# Reading the interface between a minibinder and an ASCH domain

The surface this binder covers is assembled from strands, loops and helices, and it mixes aromatic rings with charged side chains and exposed backbone. It belongs to an ASCH domain-containing protein, and the binder is a helical miniprotein of 80 residues.

Target sequence: MGRRNMKTLKFRHNLVQKILNNSKTVTWRLFDDKNIQVGDQAELIDWESGEKFAEAEITGVREKRLGEIEEKDSEGHEKYQSNEEMLEHYKKYYGEKVDMDTAVKIIDFKLLRSSQ

Starting binder: NPLIRRQAERFIARARELREEYERLKRAGSPETAAVVREGRRVFLRLQELAERTDDPNLRTRLIDSIGEMNIGNLDGIPD

In silico complex, binder last:
């Protein structure tokens, strides 16, 4: 019997093309409730429409605090000009509880072929 | 802006209602959670827009906290 470990990852619509053209290859997830692990496969969903736009394999997972983010963690990811800008961004999603000690899961992913 | 304040109060209240309804439906195993998630996405986007437009810092904080409460625990994970 096979076991399937298919997860879902949702992205704002404006990130979809960046993922499809391989300029975005990393996602940062606060409060991961899906237990994303290396080797998982994920359906990539446009958050606004609910439509699947691709599938990916998780190729790397590491955890840091937001205040420990380094420049290499931003390779393949949106960049912020300062910690203040980064915090303001994530507060728009998770509220004022976000601070420099908030845990973040840094997830590398690689696109799989699109559905035929 | 009194229009922005009225809309903010409406959508903050709506977000709380949707979170409560989502939790109830999910506990019951109802397929109707999909409709709540869809409406929740629209309310989320409105709260973000209002938070960007208001120049009232107290209202902005209320809007941001409403976003965090609605998105934590009951709706799909927040994208980056």

All structures here are modeled, and every statement about binding is a prediction from those models, not a measurement. Each step mutates the parent sequence, meaning the best design so far. At the outset, the binder cannot be placed reliably on the target.

## The C-terminal tail and the helices before it

The first step puts serine in place of Pro79, in the binder's tail, and is predicted to improve binding greatly. The binder now has a defined position, with Ser79 resting against target Arg29 and hydrogen-bonding to target Tyr94 and the backbone of Trp28. Serine offers a hydroxyl, a backbone NH and flexibility that proline lacks, which plausibly suits this polar spot. This design becomes the parent sequence.

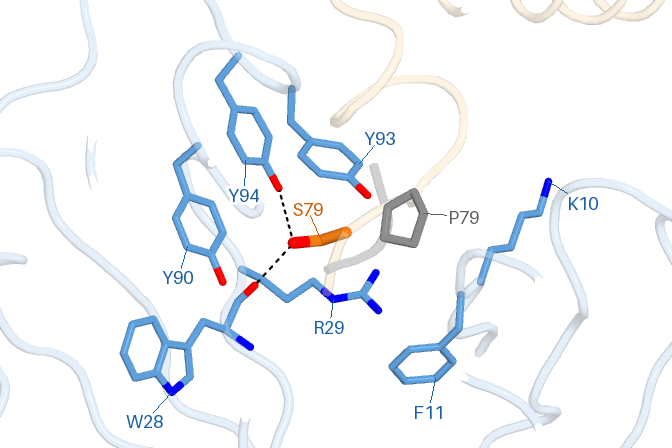
Serine (orange) in place of Pro79 (gray), with target residues in blue, including Trp28, Arg29 and Tyr94. These views use one predicted model apiece and draw its polar contacts as dashes; the description keeps to bonds found in a majority of the models.

Phenylalanine in place of Leu75, in helix 4, together with glutamine in place of the terminal Asp80, comes out far behind in the prediction. Neither residue at 75 makes a lasting target contact. Gln80 sheds aspartate's like-charge approach to target Glu78, but also its packing on Leu15 and hydrogen bond to Tyr93. This step alone cannot separate the two mutations.

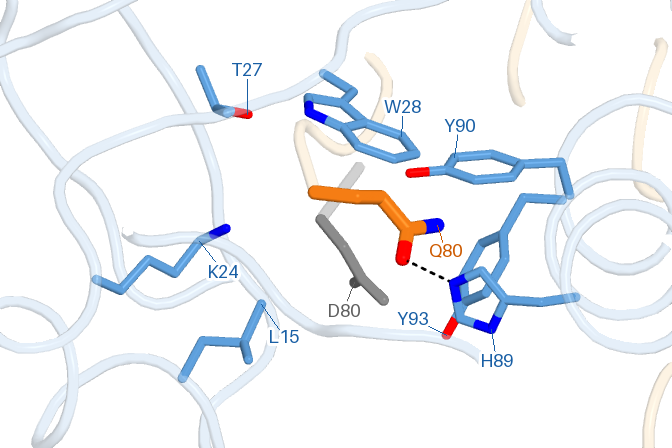
Glutamine in place of Asp80, with target Leu15, His89, Tyr90 and Tyr93.

Methionine in place of Ala51, in helix 2, is expected to hurt. Neither side chain engages the target steadily, yet binder Gln48 and Ile64 stop packing against target Lys92, and binder Glu52 loses its salt bridge to it. The extra bulk may unsettle its neighbors.

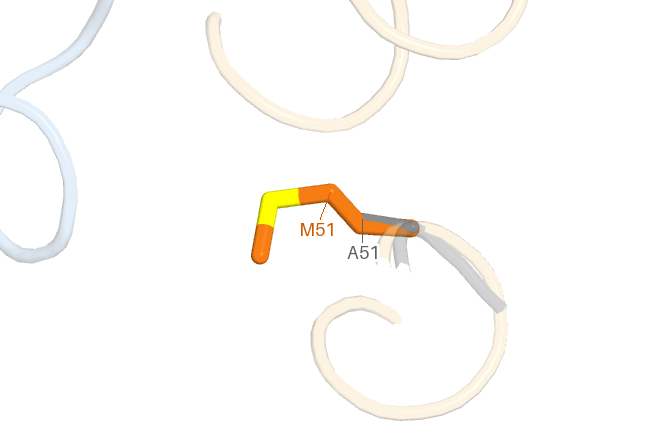
Methionine in place of Ala51, with the old binder laid onto the new pose and no target residue near enough to draw.

Tyrosine in place of Phe11, in helix 1, leaves predicted binding about the same. Neither ring holds a target contact, so the added hydroxyl presumably has little to offer the interface. The parent sequence keeps Phe11.

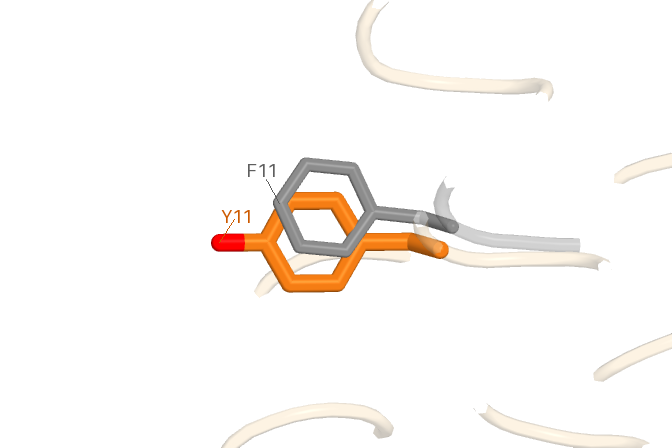
Tyrosine in place of Phe11, with no target residue near enough to draw.

## Helix 2 and the tail

With histidine in place of Gln48, in helix 2, and glutamine in place of Asp80, the design is predicted to bind far more weakly. In the parent, Gln48 lies against target Lys92 and hydrogen-bonds to its backbone, while Asp80 bonds to target His89 and Tyr93. The variant has no dependable docked structure, so its contacts cannot be read.

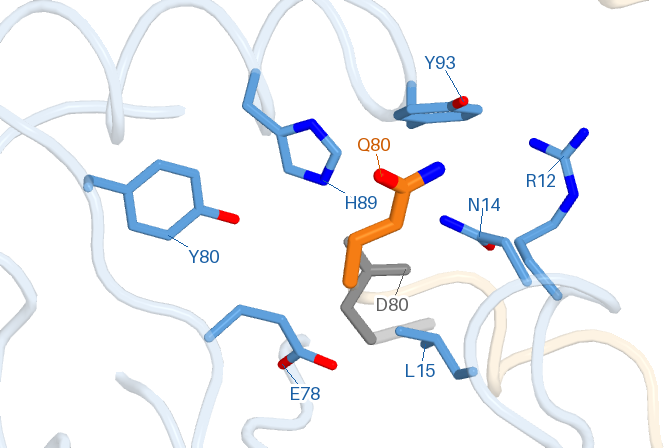
Glutamine in place of Asp80, with target Leu15, Glu78, His89 and Tyr93.

Pairing histidine in place of Gln48 with aspartate in place of Glu52 is expected to reduce affinity sharply. His48 still touches target Lys92 but lacks the hydrogen bond, and Asp52 loses both the packing and the salt bridge that glutamate makes there. A loosened hold on this lysine is a likely cause.

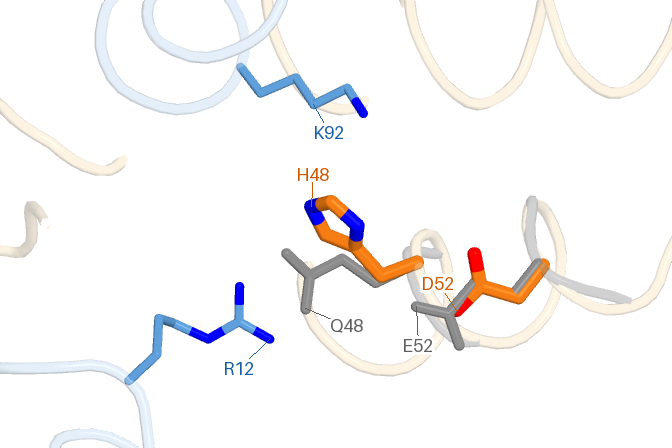
Histidine in place of Gln48 and aspartate in place of Glu52, with target Arg12 and Lys92 and the old binder laid onto the new pose.

Methionine in place of Ala51, now with arginine in place of Glu69 in helix 3, is predicted to impair binding severely. Position 69 has no stable target contact before or after. Met51 reaches target Lys92 this time, but binder Gln48 and Ile64 again lose their packing there. A new contact need not repay the ones that disappear.

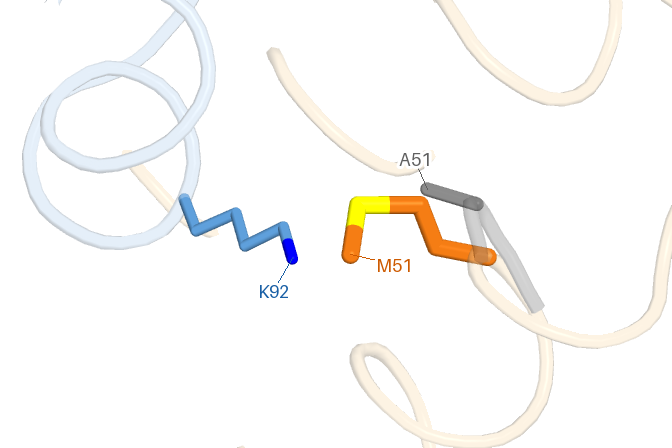
Methionine in place of Ala51, beside target Lys92.

Next come glutamine in place of Glu52 and tryptophan in place of the tail's Ile78, which together are expected to hurt badly. Ile78 nestles among target Lys10, Phe11, Arg12, Trp47 and Tyr93 in the parent, whereas the variant cannot be positioned with confidence. Tryptophan may be too large for that space, and neutral glutamine cannot form the salt bridge to target Lys92.

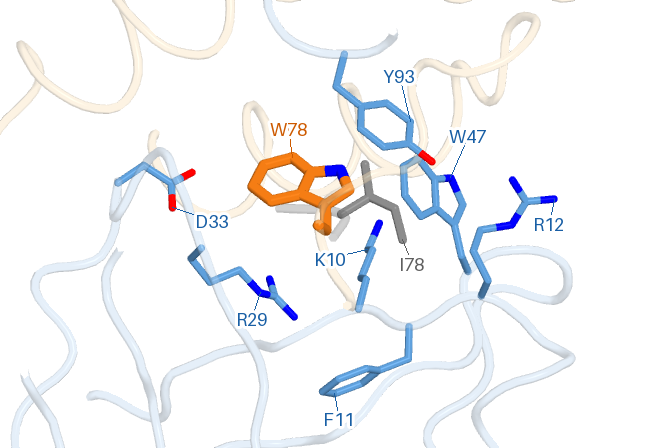
Tryptophan in place of Ile78, with target Lys10, Phe11, Arg12, Trp47 and Tyr93.

Glycine in place of Leu45, in helix 2, plus arginine in place of Ser79, falls far behind in the prediction. No reliable complex emerges. Glycine removes the side chain that leans on target Trp47 and tends to destabilize helices, while arginine would bring bulk and positive charge next to target Arg29. Either could be responsible.

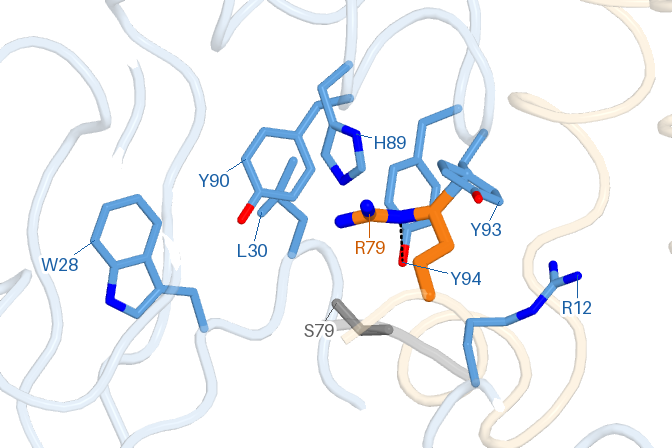
Arginine in place of Ser79, with target Trp28, Tyr90, Tyr93 and Tyr94.

On its own, histidine in place of Gln48 is predicted to impair binding. It keeps both of glutamine's contacts with target Lys92, so these do not explain the result. The cost may be indirect: binder Ile64 comes off target Glu96, and binder Asp65 now sits near that like charge.

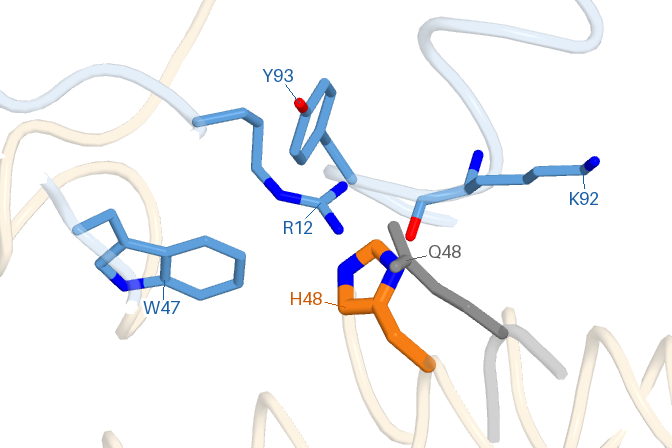
Histidine in place of Gln48, with target Arg12, Trp47, Lys92 and Tyr93.

## Helix 4 and its neighbors

The parent sequence still carries only the Ser79 mutation. Adding threonine in place of Asn74, in helix 4, and serine in place of Asp80 is expected to reduce affinity. Position 74 loses its backbone hydrogen bond to target Lys34. Ser80 finds new hydrogen bonds to target Trp28, His77 and Tyr90 but gives up packing against Leu15 and Tyr93, so it may be too small to fill the site.

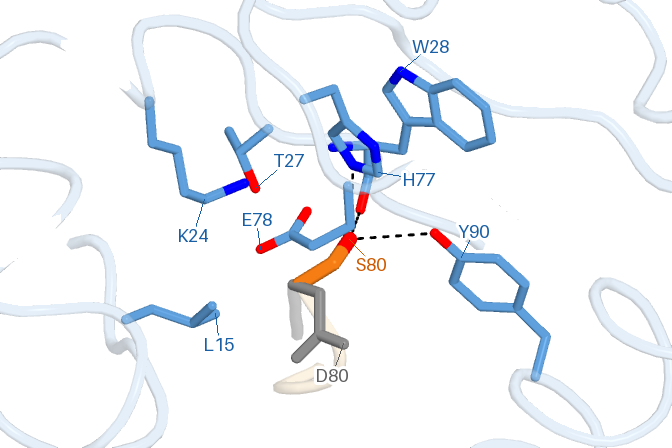
Serine in place of Asp80, with target Lys24, Thr27, Trp28, His77 and Tyr90.

Phenylalanine in place of Leu75, tried alone, is expected to hurt greatly. Position 75 still has no persistent target contact, but binder Gln48, Glu52 and Ile64 each lose an interaction with target Lys92. The ring perhaps alters how the binder's helices fit together. This mutation could therefore account for the second step's result without any contribution from Gln80.

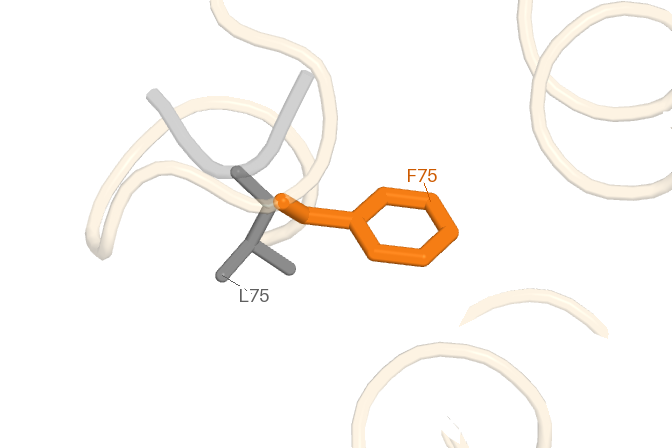
Phenylalanine in place of Leu75, with no target residue close enough to show.

A design with isoleucine in place of Gly68, in helix 3, and methionine in place of Asp76, in helix 4, is predicted to bind much more weakly. Its placement becomes uncertain. Gly68 just grazes target Tyr94, Gly95 and Lys97, possibly leaving no room for a branched side chain. Methionine, meanwhile, cannot reproduce aspartate's salt bridge to target Lys10 and is a poor hydrogen-bond partner for Trp47.

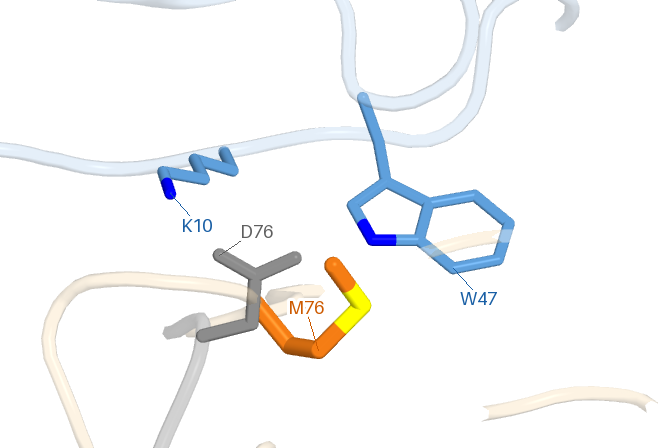
Methionine in place of Asp76, with target Lys10 and Trp47.

In the adjoining tail, asparagine in place of Ile78 and lysine in place of Ser79 come out far behind in the prediction. The model finds no trustworthy arrangement. Asparagine would put a polar amide among the target's aromatic rings, and lysine, like arginine earlier, may be too long and too positive beside target Arg29.

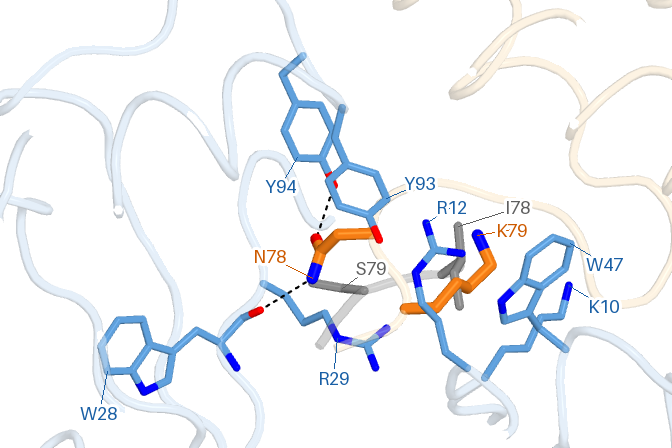
Asparagine in place of Ile78 and lysine in place of Ser79, with target Trp28, Arg29, Trp47 and Tyr93.

Valine in place of Gln48, combined with leucine in place of Ile78, is predicted to impair binding heavily. This variant also lacks a settled position. Valine's side chain cannot hydrogen-bond to the backbone of target Lys92, and leucine, although hydrophobic, branches differently from isoleucine. Shape may matter at 78, but the pairing leaves that open.

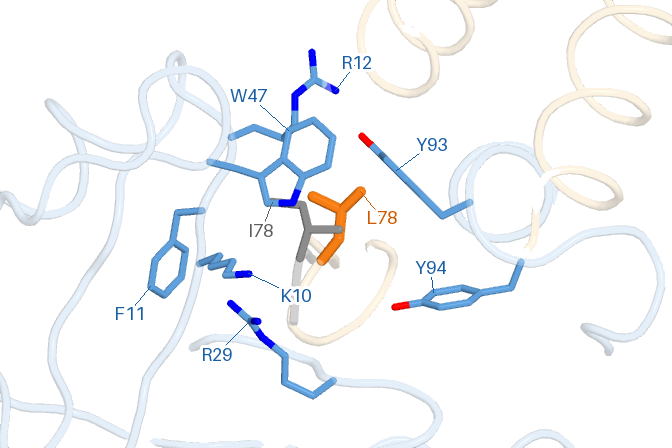
Leucine in place of Ile78, with target Phe11, Arg12, Trp47 and Tyr93.

## Around target Glu96, Lys92 and Trp47

Serine in place of Thr61, in helix 3, together with glutamine in place of Asp80, is expected to enhance affinity. Thr61 packs against target Glu96, which Ser61 only brushes. Gln80 keeps the hydrogen bonds to target Lys24, Thr27 and His89, adds one from its backbone to His77, and lies against His89, Tyr90 and Tyr93. A neutral amide plausibly relieves repulsion from target Glu78 while filling the site.

Neither mutation is tested alone, so neither can claim the gain. The earlier Gln80 designs fit this reading, since each also carries a mutation predicted to hurt by itself. Ser61 and Gln80 both join the parent sequence.

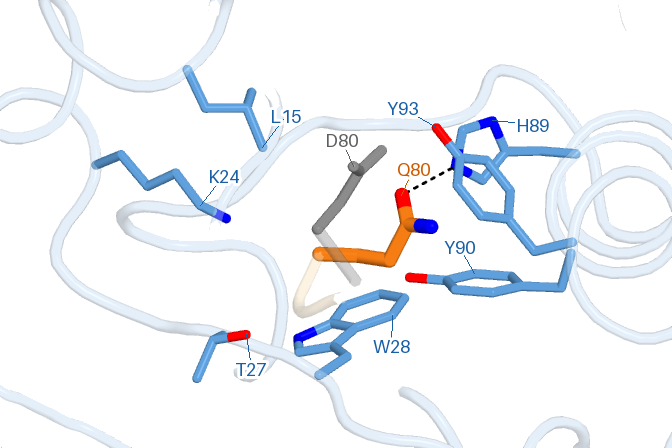
Glutamine in place of Asp80, with target Lys24, Thr27, His89, Tyr90 and Tyr93.

Aspartate in place of Glu52 and glutamate in place of Asp76 come out ahead in the prediction. The shorter Asp52 stops packing against target Lys92 but keeps the salt bridge, which it fails to do in the earlier His48 pairing. The longer Glu76 gives up its bonds to target Lys10 and now packs against Trp47 as well as hydrogen-bonding to it. Both charges are preserved, so altered reach may explain the joint benefit. Both mutations are carried forward.

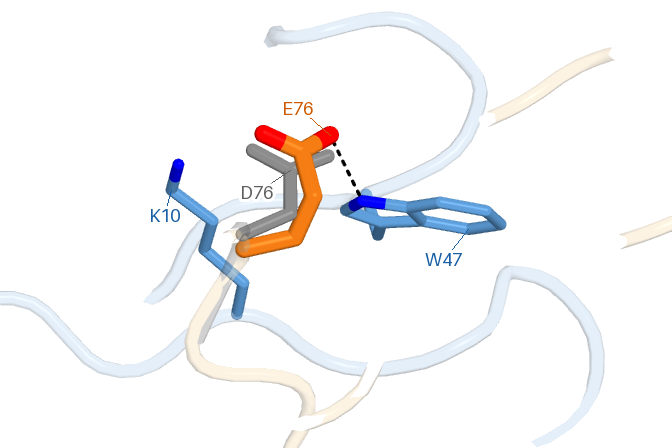
Glutamate in place of Asp76, with target Lys10 and Trp47.

Proline in place of Arg41, in helix 2, with serine in place of Ile78, is expected to reduce affinity steeply. In the parent, both positions press against target Trp47, and Arg41 also hydrogen-bonds to its backbone. The variant cannot be docked convincingly. Proline probably disturbs the helix, and serine offers little of isoleucine's nonpolar surface. Neither is kept.

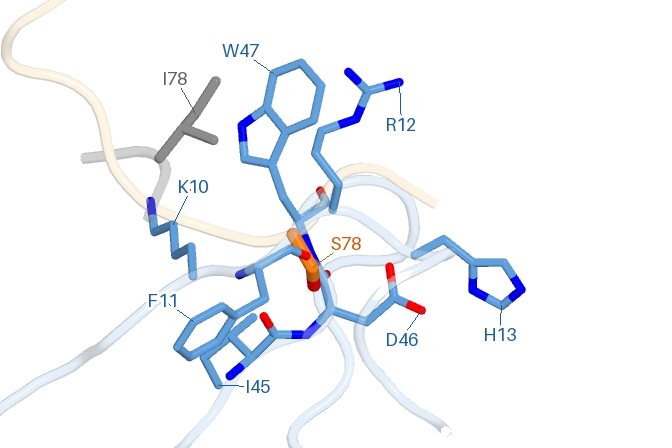
Serine in place of Ile78, with the variant laid onto the earlier design's pose near target Lys10, Phe11, Arg12 and Trp47.

## The whole interface

The best design carries Asp52, Ser61, Glu76, Ser79 and Gln80. It has a confidently modeled interface and is predicted to bind far more tightly than the start.

Final binder: NPLIRRQAERFIARARELREEYERLKRAGSPETAAVVREGRRVFLRLQELADRTDDPNLRSRLIDSIGEMNIGNLEGISQ

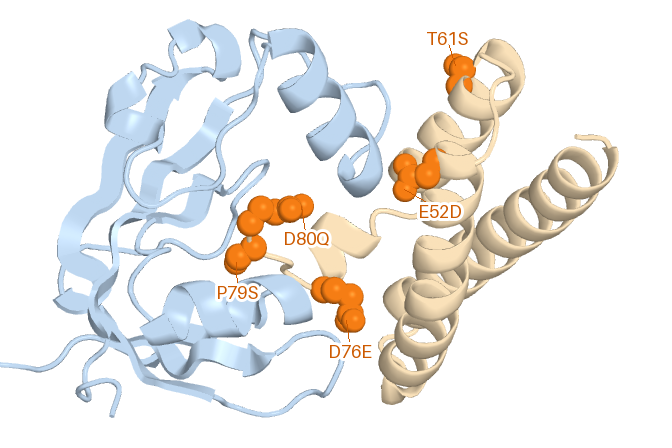
The final complex, with the target in pale blue, the binder in pale orange and side chains that differ from the start as orange spheres.

The predictions favor a tail that fits closely into the target. Binder position 78 suits isoleucine, a branched hydrophobe set among target Arg12, Trp47 and Tyr93. Position 79 suits a small polar residue: serine, the only mutation predicted to help on its own, ends up bonded to target Arg29 and the backbone of Lys10. At 80, neutral glutamine against target His89, Tyr90 and Tyr93 is favored, at least alongside binder Ser61.

The helices surround two target side chains. Trp47 is met by binder Arg41, the hydrophobic Phe44 and Leu45, and the acidic Glu76. Lys92 is held by binder Gln48, an acid at 52, and the nonpolar Ile64 and Ile67.

The predictions argue against histidine at 48 and against added bulk at 51 or 75, even though the parent's residues at those two sites make no steady target contact. On the weaker evidence of paired mutations, they also discourage replacing Ile78, placing long positive side chains at 79, enlarging Gly68, removing the acid at 52 or 76, and putting glycine or proline into helix 2.